The target was a DUF4031 domain-containing protein from Vitreoscilla.

Target sequence (residues unprefixed): MTVWVDDMRIVKNGQDRCHLLADSWEEMHAFALQQLQLPKQRFHAASRLPHYDITWAERDRAIALGAILIHRRELVKKAHVLLAQKPFLTDEN

Starting antibody Fv (H: heavy, L: light, each numbered sequentially): VH: QVQLQQSGAELMNPGASVKISCKSTGYTFDLDLAEWVKQRPGHGLEWMGEIFPDVDVTNHNEKFKGKAIFTADASSNTAYMELSSLTSEDSAVYYCARRDMDDEGSAAYWGQGTLVTVSA VL: DVLMTQTPLSLPVSLGDQASISCRSSQTLRTFFNLNRVEWYLQKPGQSPKLLIYKVSNRASGVPDRVSGSGSGTDFTLKISRVEAEDLGVYYCFQYYLRTLTFGGGTKLEIK

Folding the sequences together gives this model.
Amino acid sequence: MTVWVDDMRIVKNGQDRCHLLADSWEEMHAFALQQLQLPKQRFHAASRLPHYDITWAERDRAIALGAILIHRRELVKKAHVLLAQKPFLTDEN
Amino acid sequence: QVQLQQSGAELMNPGASVKISCKSTGYTFDLDLAEWVKQRPGHGLEWMGEIFPDVDVTNHNEKFKGKAIFTADASSNTAYMELSSLTSEDSAVYYCARRDMDDEGSAAYWGQGTLVTVSA
Amino acid sequence: DVLMTQTPLSLPVSLGDQASISCRSSQTLRTFFNLNRVEWYLQKPGQSPKLLIYKVSNRASGVPDRVSGSGSGTDFTLKISRVEAEDLGVYYCFQYYLRTLTFGGGTKLEIK
Repeated sequence: MTVWVDDMRIVKNGQDRCHLLADSWEEMHAFALQQLQLPKQRFHAASRLPHYDITWAERDRAIALGAILIHRRELVKKAHVLLAQKPFLTDEN
Repeated sequence: QVQLQQSGAELMNPGASVKISCKSTGYTFDLDLAEWVKQRPGHGLEWMGEIFPDVDVTNHNEKFKGKAIFTADASSNTAYMELSSLTSEDSAVYYCARRDMDDEGSAAYWGQGTLVTVSA
Repeated sequence: DVLMTQTPLSLPVSLGDQASISCRSSQTLRTFFNLNRVEWYLQKPGQSPKLLIYKVSNRASGVPDRVSGSGSGTDFTLKISRVEAEDLGVYYCFQYYLRTLTFGGGTKLEIK
């Protein structure tokens, strides 16, 4: 199971941003929420390419924690692998 | 402004194949998505599938696997759908729609539709 | 497969009336963090569909505030607070969940 971050540079609120996702729903949420301690609002569930929105500083931390940097085009392929799986439901119902 | 232009109407014989184009102008970068929608006369909308042109990744409505093939030419900003083994059930208007997947679906742009008529 | 059932099939109104259109999914459309993936479209005769509402309740650009969307779980609603002539046509709900995308059957909004 691998966590992926991309090489995008998207400026939001004066900060450079990019994307994070993983090979499974559980790993993605655990890494983003527990290891990076992102607020849950960073998750873009309504996109057909579900992901966490992260800063470049957060990307550096993610890579230090074992995430793999990939080209943005490859992120689309990883997202489709994720979408072929049933999502892990969290205790927010 | 994003503008979508589809190829013109087609009158086809049963068993033939047809390829419909959808050209985008004013296209912005990032994650371009093209979708195809069928509408038979007097019927509602039916989602057929999608393609991400830059990476050639597709997703089909299961009903249209084997019927429709999605391709794209990123250099011309054009998406294509090919329909094979045409029957009267394929007579419909076919719409393309385009989105930028980075804007969370806040906008969707539609082509004018392409009428395909399969003779009896 | 996810089915989207729209009711009513036809909704005759007088101008100025409130209109309410329902869309029910055969499956819960909740994902992580209670985000719902439902859109609403209007198709006028001879025209392409036009996006009205995305993410259940957000209006697309140029859509008047008399048009609103709501709902959660399996039940979603489009409301028009004061119907005008430009609102007439066929309304479709559209949902996506993972890689499954489905239109509802449509609701024709028409003058009595």

All structures and binding effects described here were predicted by computation, and none was measured.

## Mutant 1: L:R99L

L:Arg99 in CDR-L3 rested against the target's Leu83. With leucine in its place, predicted binding was stronger, and this mutant became the incumbent.

The leucine kept that contact, while H:Asp30 reached Ile10, H:Val55 reached Arg72 and H:Val57 reached Val76. L:Arg37 lost its packing with Ala46. Leu83 is a nonpolar helix residue, so another leucine probably suited it better than a charged side chain that is costly to shield from water.

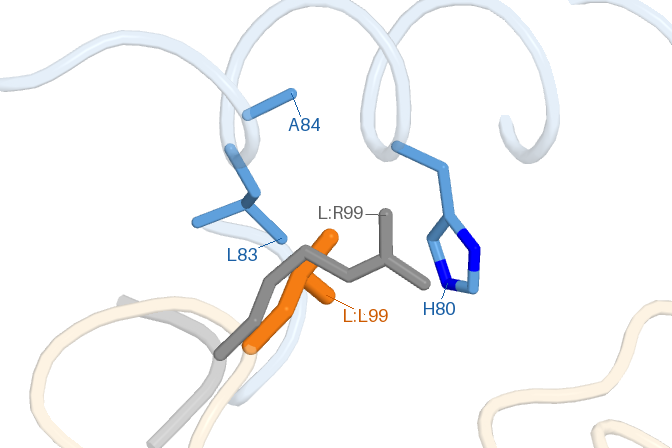
L:R99L beside His80, Leu83 and Ala84, with the old side chain gray, the new one orange and target residues blue. In every panel, a dashed line is a polar contact in that particular model; the text follows the consensus of the predictions, so the two can differ.

## Mutant 2: H:V57Y

Tyrosine replaced H:Val57, a CDR-H2 residue touching helical Val76 and Lys77. Predicted affinity fell, so valine stayed.

The ring contacted Val76 and His80 but not Lys77. H:Phe52 also lost Leu49, and H:Met101 lost its packing and backbone hydrogen bond with Ser47. The extra bulk may have nudged the heavy chain off that target loop.

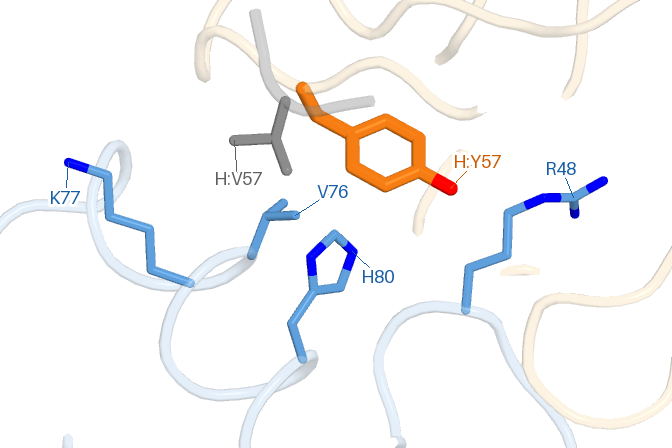
H:V57Y with Arg48, Val76, Lys77 and His80.

## Mutant 3: L:Y97F

This mutation removed the hydroxyl from L:Tyr97, which leaned on Pro87 from CDR-L3. It was computed to be unfavorable and was dropped.

Phenylalanine made no lasting target contact, and in CDR-L1, L:Leu35 lost Ala46 and L:Arg37 lost Pro50. The hydroxyl may have helped position the light-chain loops, although it had shown no hydrogen bond to the target.

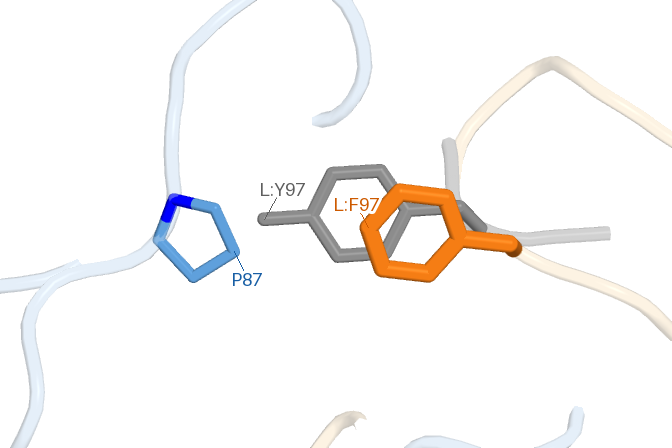
L:Y97F shown with Pro87.

## Mutant 4: H:E104D

H:Glu104 in CDR-H3 touched His44 and hydrogen-bonded to it. Shortening it to aspartate left predicted binding about the same, and the incumbent stood.

Aspartate only grazed Ala46, and H:Met101 stopped packing against Ser47. The His44 bond apparently added little, as is common for polar contacts that compete with water.

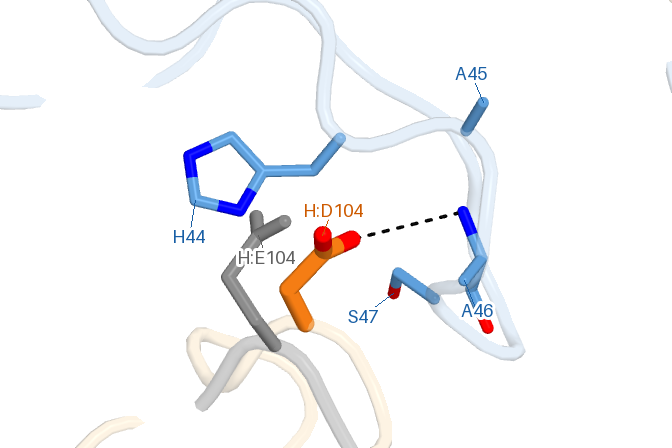
H:E104D alongside His44, Ala45, Ala46 and Ser47.

## Mutant 5: L:Y97V

L:Tyr97, the CDR-L3 neighbor of Pro87, was changed to a small, branched valine. Predicted binding was weaker, so tyrosine remained.

Valine merely brushed Ser47 and Leu83. The backbones of L:Leu98 and L:Leu99 gained hydrogen bonds to Arg48, but H:Glu35 lost its salt bridge to that arginine. Taken with L:Y97F, this suggested that the whole tyrosine, hydroxyl included, helped seat the loop.

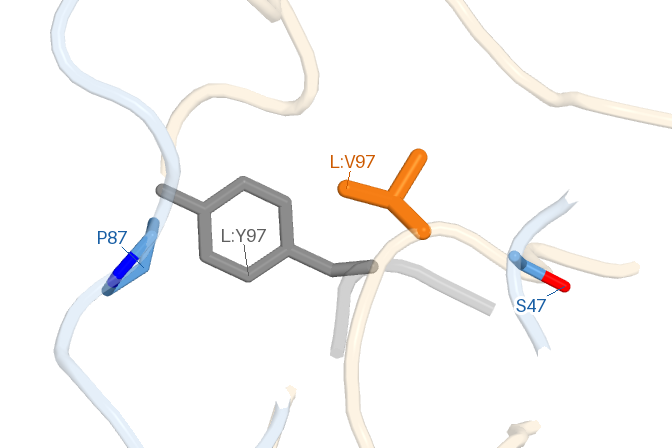
L:Y97V with Ser47 and Pro87.

## Mutant 6: L:F33N

In CDR-L1, L:Phe33 lay against His29, Lys40, Phe43 and Asn93. Predicted affinity fell when it became asparagine, and the mutation was discarded.

Asparagine offered only a hydrogen bond to the Lys40 backbone. Other light-chain residues picked up contacts, while the heavy chain lost packing at Ile10, Leu49 and Arg72. A small amide probably could not replace the broad surface of the ring.

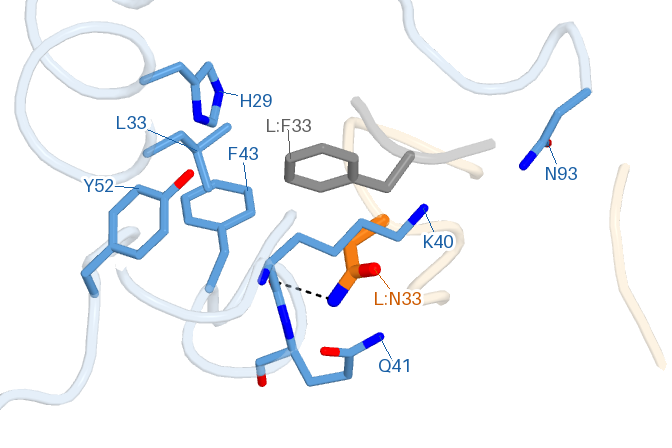
L:F33N among target residues including His29, Lys40, Phe43 and Asn93.

## Mutant 7: H:D56Y and L:F33D

Tyrosine replaced H:Asp56, which scarcely reached Arg73 from CDR-H2, and aspartate replaced L:Phe33 against His29, Lys40, Phe43 and Asn93. The pair was computed to be highly unfavorable, and neither was kept.

No reliable model of the complex emerged, so there were no new contacts to interpret. Putting a charge where a ring had packed was a plausible cause, given L:F33N, but the two mutations' effects could not be separated.

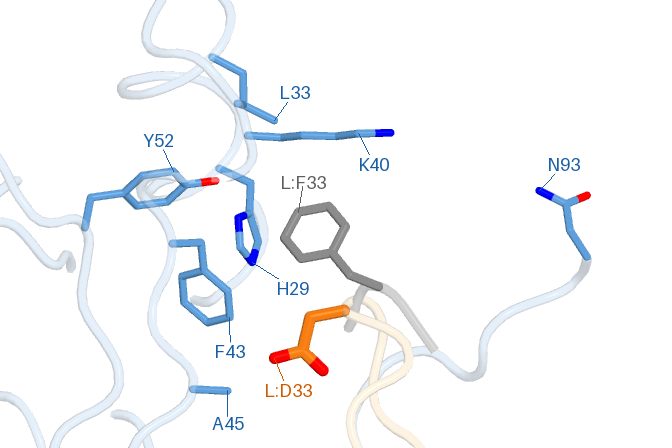
L:F33D with nearby His29, Lys40, Phe43 and Asn93.

## Mutant 8: H:F52Y

H:Phe52 in CDR-H2 spanned Leu49 in a target loop and Val76 in a helix. On conversion to tyrosine, predicted affinity rose, and the mutation joined L:R99L in the incumbent.

Tyrosine held on to Val76 but not Leu49, while H:Met101 shifted its packing from Ser47 to Leu49. The hydroxyl made no evident bond to the target. Subtle repacking may have helped, but the contacts did not clearly explain the gain.

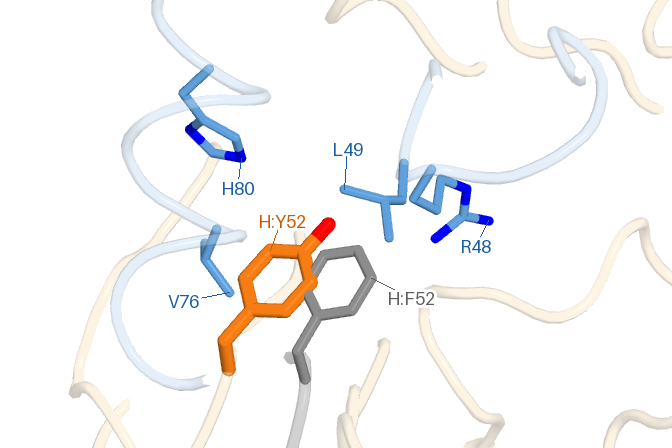
H:F52Y near Arg48, Leu49, Val76 and His80.

## Mutant 9: L:T31I and L:F32Y

Two CDR-L1 neighbors changed together. L:Thr31, only faintly touching Ala45 and Leu89, became isoleucine. L:Phe32, in contact with Trp25, His29, Phe43, Pro87, Leu89 and Asn93, became tyrosine. Predicted binding was stronger, and both were carried forward.

Isoleucine settled against Phe43, Ala45 and Pro87. Tyrosine kept the old ring's partners except Phe43, and added packing with Phe88 and a hydrogen bond to its backbone. The benefit could have come from the added nonpolar surface, the new bond or both, since neither mutation was tried alone.

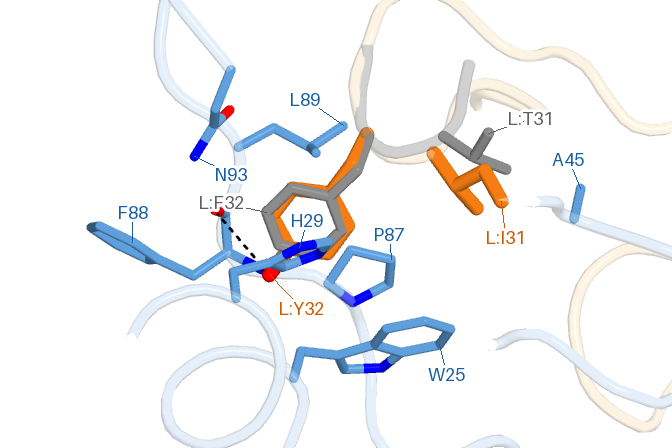
L:T31I and L:F32Y with Trp25, His29, Ala45, Pro87, Phe88, Leu89 and Asn93.

## Mutant 10: L:V38I

L:Val38 in CDR-L1 had no persistent contact with the target. Isoleucine made no appreciable difference to predicted affinity and was not adopted.

It did not engage the target either, which probably explained the tolerance. Elsewhere, H:Glu104 gained a hydrogen bond to the Ala45 backbone as H:Asp54 lost its bond to Arg73.

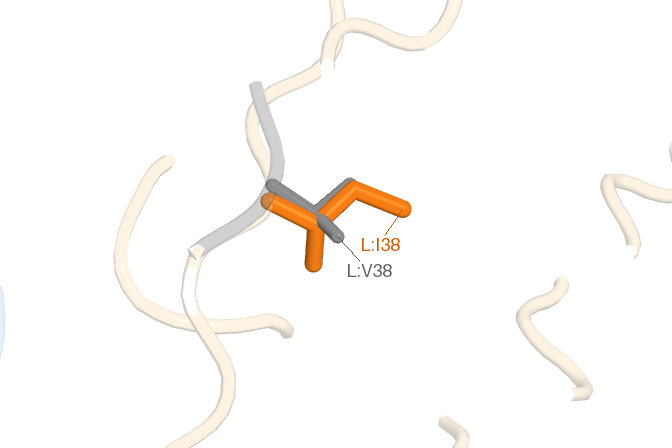
L:V38I, with no target residue close enough to draw.

## Mutant 11: H:D54E

H:Asp54 in CDR-H2, whose backbone hydrogen-bonded to Arg73, was lengthened to glutamate. The change was computed to be roughly neutral, leaving the incumbent in place.

Glutamate formed a salt bridge with Arg72 and lay against Arg73, without the backbone bond. The new ion pair may only have repaid that loss and the cost of ordering a longer side chain.

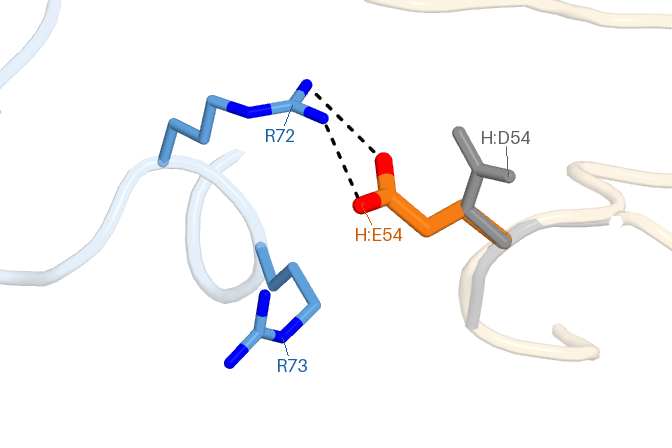
H:D54E next to Arg72 and Arg73.

## Mutant 12: H:Y52Q and L:Y32D

Glutamine replaced H:Tyr52, which touched Arg48 and Val76 in the incumbent. Aspartate replaced L:Tyr32, which contacted Trp25, His29, Pro87, Phe88, Leu89 and Asn93 and bonded to the Phe88 backbone. Predicted affinity fell sharply, so both tyrosines stayed.

Glutamine retained Val76, while aspartate was left with only His29, through packing and a hydrogen bond. H:Met101 also traded its backbone pairing with Leu49 for one with Ser47. Lost aromatic packing was the likely cause, though each position's share was unknown.

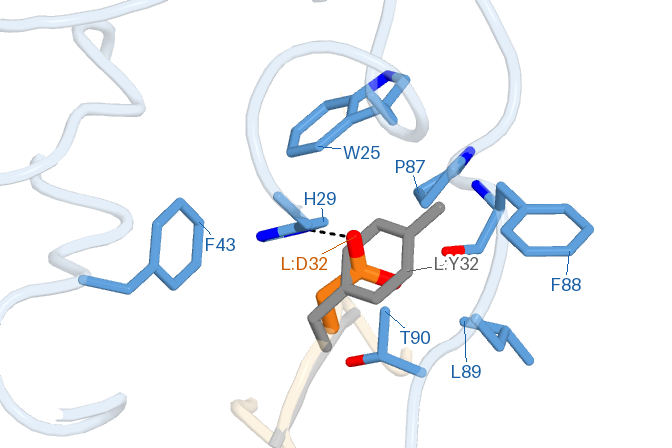
L:Y32D with surrounding Trp25, His29, Pro87, Phe88 and Leu89.

## Mutant 13: H:M101G

H:Met101 in CDR-H3 packed against Arg48, Leu49 and Val76, and its backbone paired with those of Arg48 and Leu49. With glycine there, predicted binding was essentially unchanged, and methionine was retained.

Glycine preserved the pairing and added a backbone hydrogen bond to Ser47, while H:Tyr52 gained contact with Leu49. The methionine side chain seemed dispensable, perhaps because its neighbors compensated.

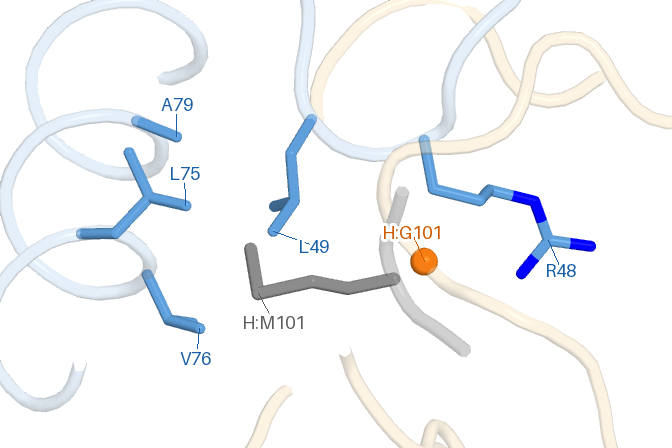
H:M101G with Arg48, Leu49, Leu75, Val76 and Ala79.

## Mutant 14: H:M101S

The same methionine, with its Arg48, Leu49 and Val76 contacts, was changed to serine. Predicted affinity held about level, and the incumbent was unchanged.

Serine made a backbone hydrogen bond to Ser47 but lacked the pairing with Arg48 and Leu49, so even that appeared replaceable. H:Tyr52 again reached Leu49, and H:Leu31 moved from Met8 and Leu75 to Val76, possibly covering for the missing bulk.

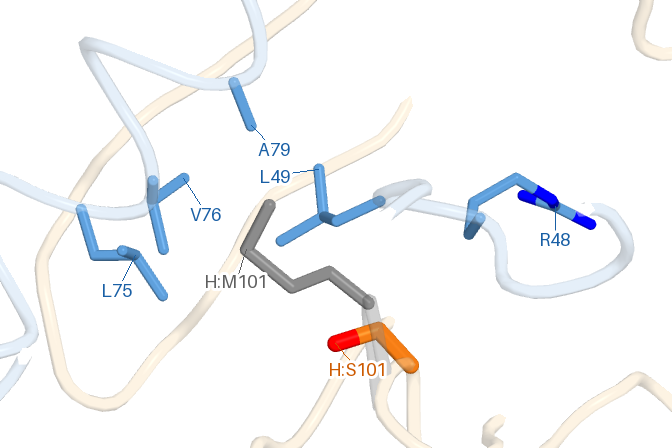
H:M101S beside Arg48, Leu49, Leu75, Val76 and Ala79.

## Mutant 15: H:R99Y

H:Arg99 in CDR-H3 hydrogen-bonded to Ser47 and sat near the like charge of Arg48. Tyrosine made predicted binding much weaker and was rejected.

The tyrosine touched Arg48 and hydrogen-bonded to it, but did not bond to Ser47. Backbone bonds from H:Met101 to Leu49 and H:Asp54 to Arg73 also disappeared. Despite the apparent repulsion, arginine may have organized this region, perhaps balanced by H:Glu35 and H:Glu50, in a way a rigid ring could not.

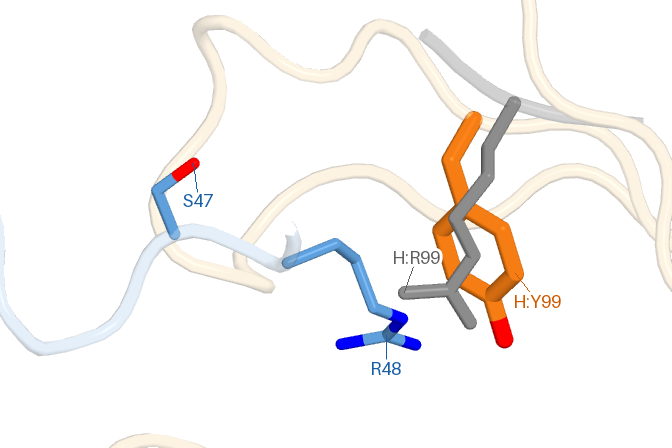
H:R99Y with Ser47 and Arg48.

## Mutant 16: L:L98F

L:Leu98 in CDR-L3 sat against Leu83, Lys86 and Pro87. Enlarging it to phenylalanine was computed to be unfavorable, so leucine stayed.

The ring kept those partners and added Trp25. However, H:Leu31 lost Leu75, and the hydrogen bonds from H:Asp54 to Arg73 and H:Glu104 to His44 were gone. The larger residue may have shifted the Fv, gaining local contact at the expense of overall fit.

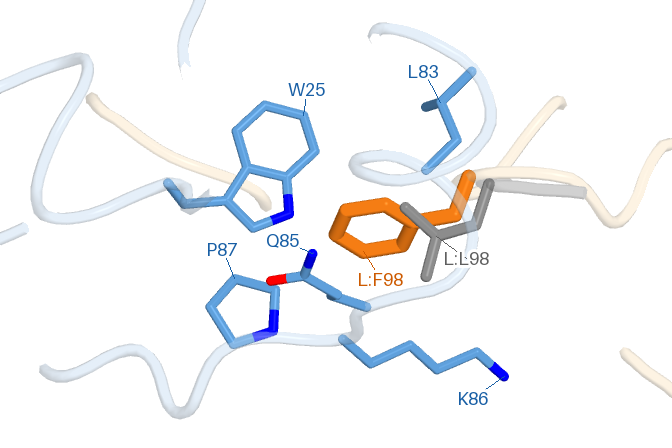
L:L98F among Trp25, Leu83, Gln85, Lys86 and Pro87.

## The final design and what the predictions favored

The best design was mutant 9, carrying H:F52Y, L:T31I, L:F32Y and L:R99L. Its predicted binding was far stronger than that of the starting Fv, and its interface was modelled with confidence.

Final sequence: VH: QVQLQQSGAELMNPGASVKISCKSTGYTFDLDLAEWVKQRPGHGLEWMGEIYPDVDVTNHNEKFKGKAIFTADASSNTAYMELSSLTSEDSAVYYCARRDMDDEGSAAYWGQGTLVTVSA VL: DVLMTQTPLSLPVSLGDQASISCRSSQTLRIYFNLNRVEWYLQKPGQSPKLLIYKVSNRASGVPDRVSGSGSGTDFTLKISRVEAEDLGVYYCFQYYLLTLTFGGGTKLEIK

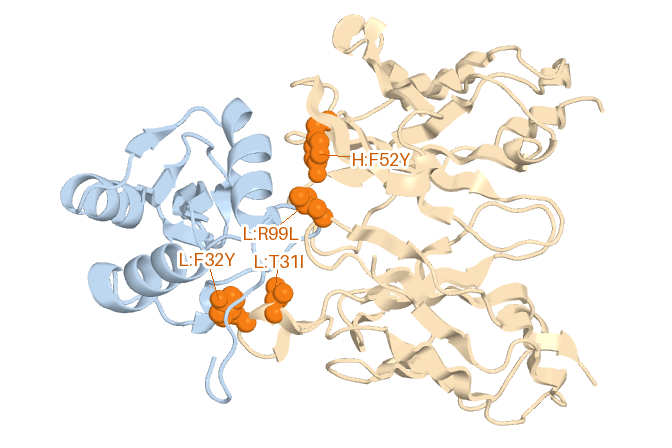
The whole final complex, with the target pale blue, the binder pale orange and side chains that differ from the start as orange spheres.

On the light chain, the predictions favored aromatic rings at L:Tyr32 and L:Phe33, covering Trp25, His29, Phe43 and the loop around Phe88, with nonpolar L:Ile31 alongside. They preferred leucines at L:98 and L:99 against Leu83, and tyrosine at L:97.

On the heavy chain, they favored H:Tyr52 and compact H:Val57 against Val76, and H:Arg99 beside Ser47. The final model also held Arg48 in salt bridges with H:Glu35 and H:Glu50, and the Ala45 to Ser47 backbone in hydrogen bonds with L:Arg37, though these binder residues were never mutated. The substitutions tried at H:54, H:101, H:104 and L:38 mattered little.

The predictions argued against trading interface rings for smaller polar or charged side chains, putting bulky rings at H:57 or L:98, and replacing H:Arg99 with tyrosine, even though that arginine sat near a like charge.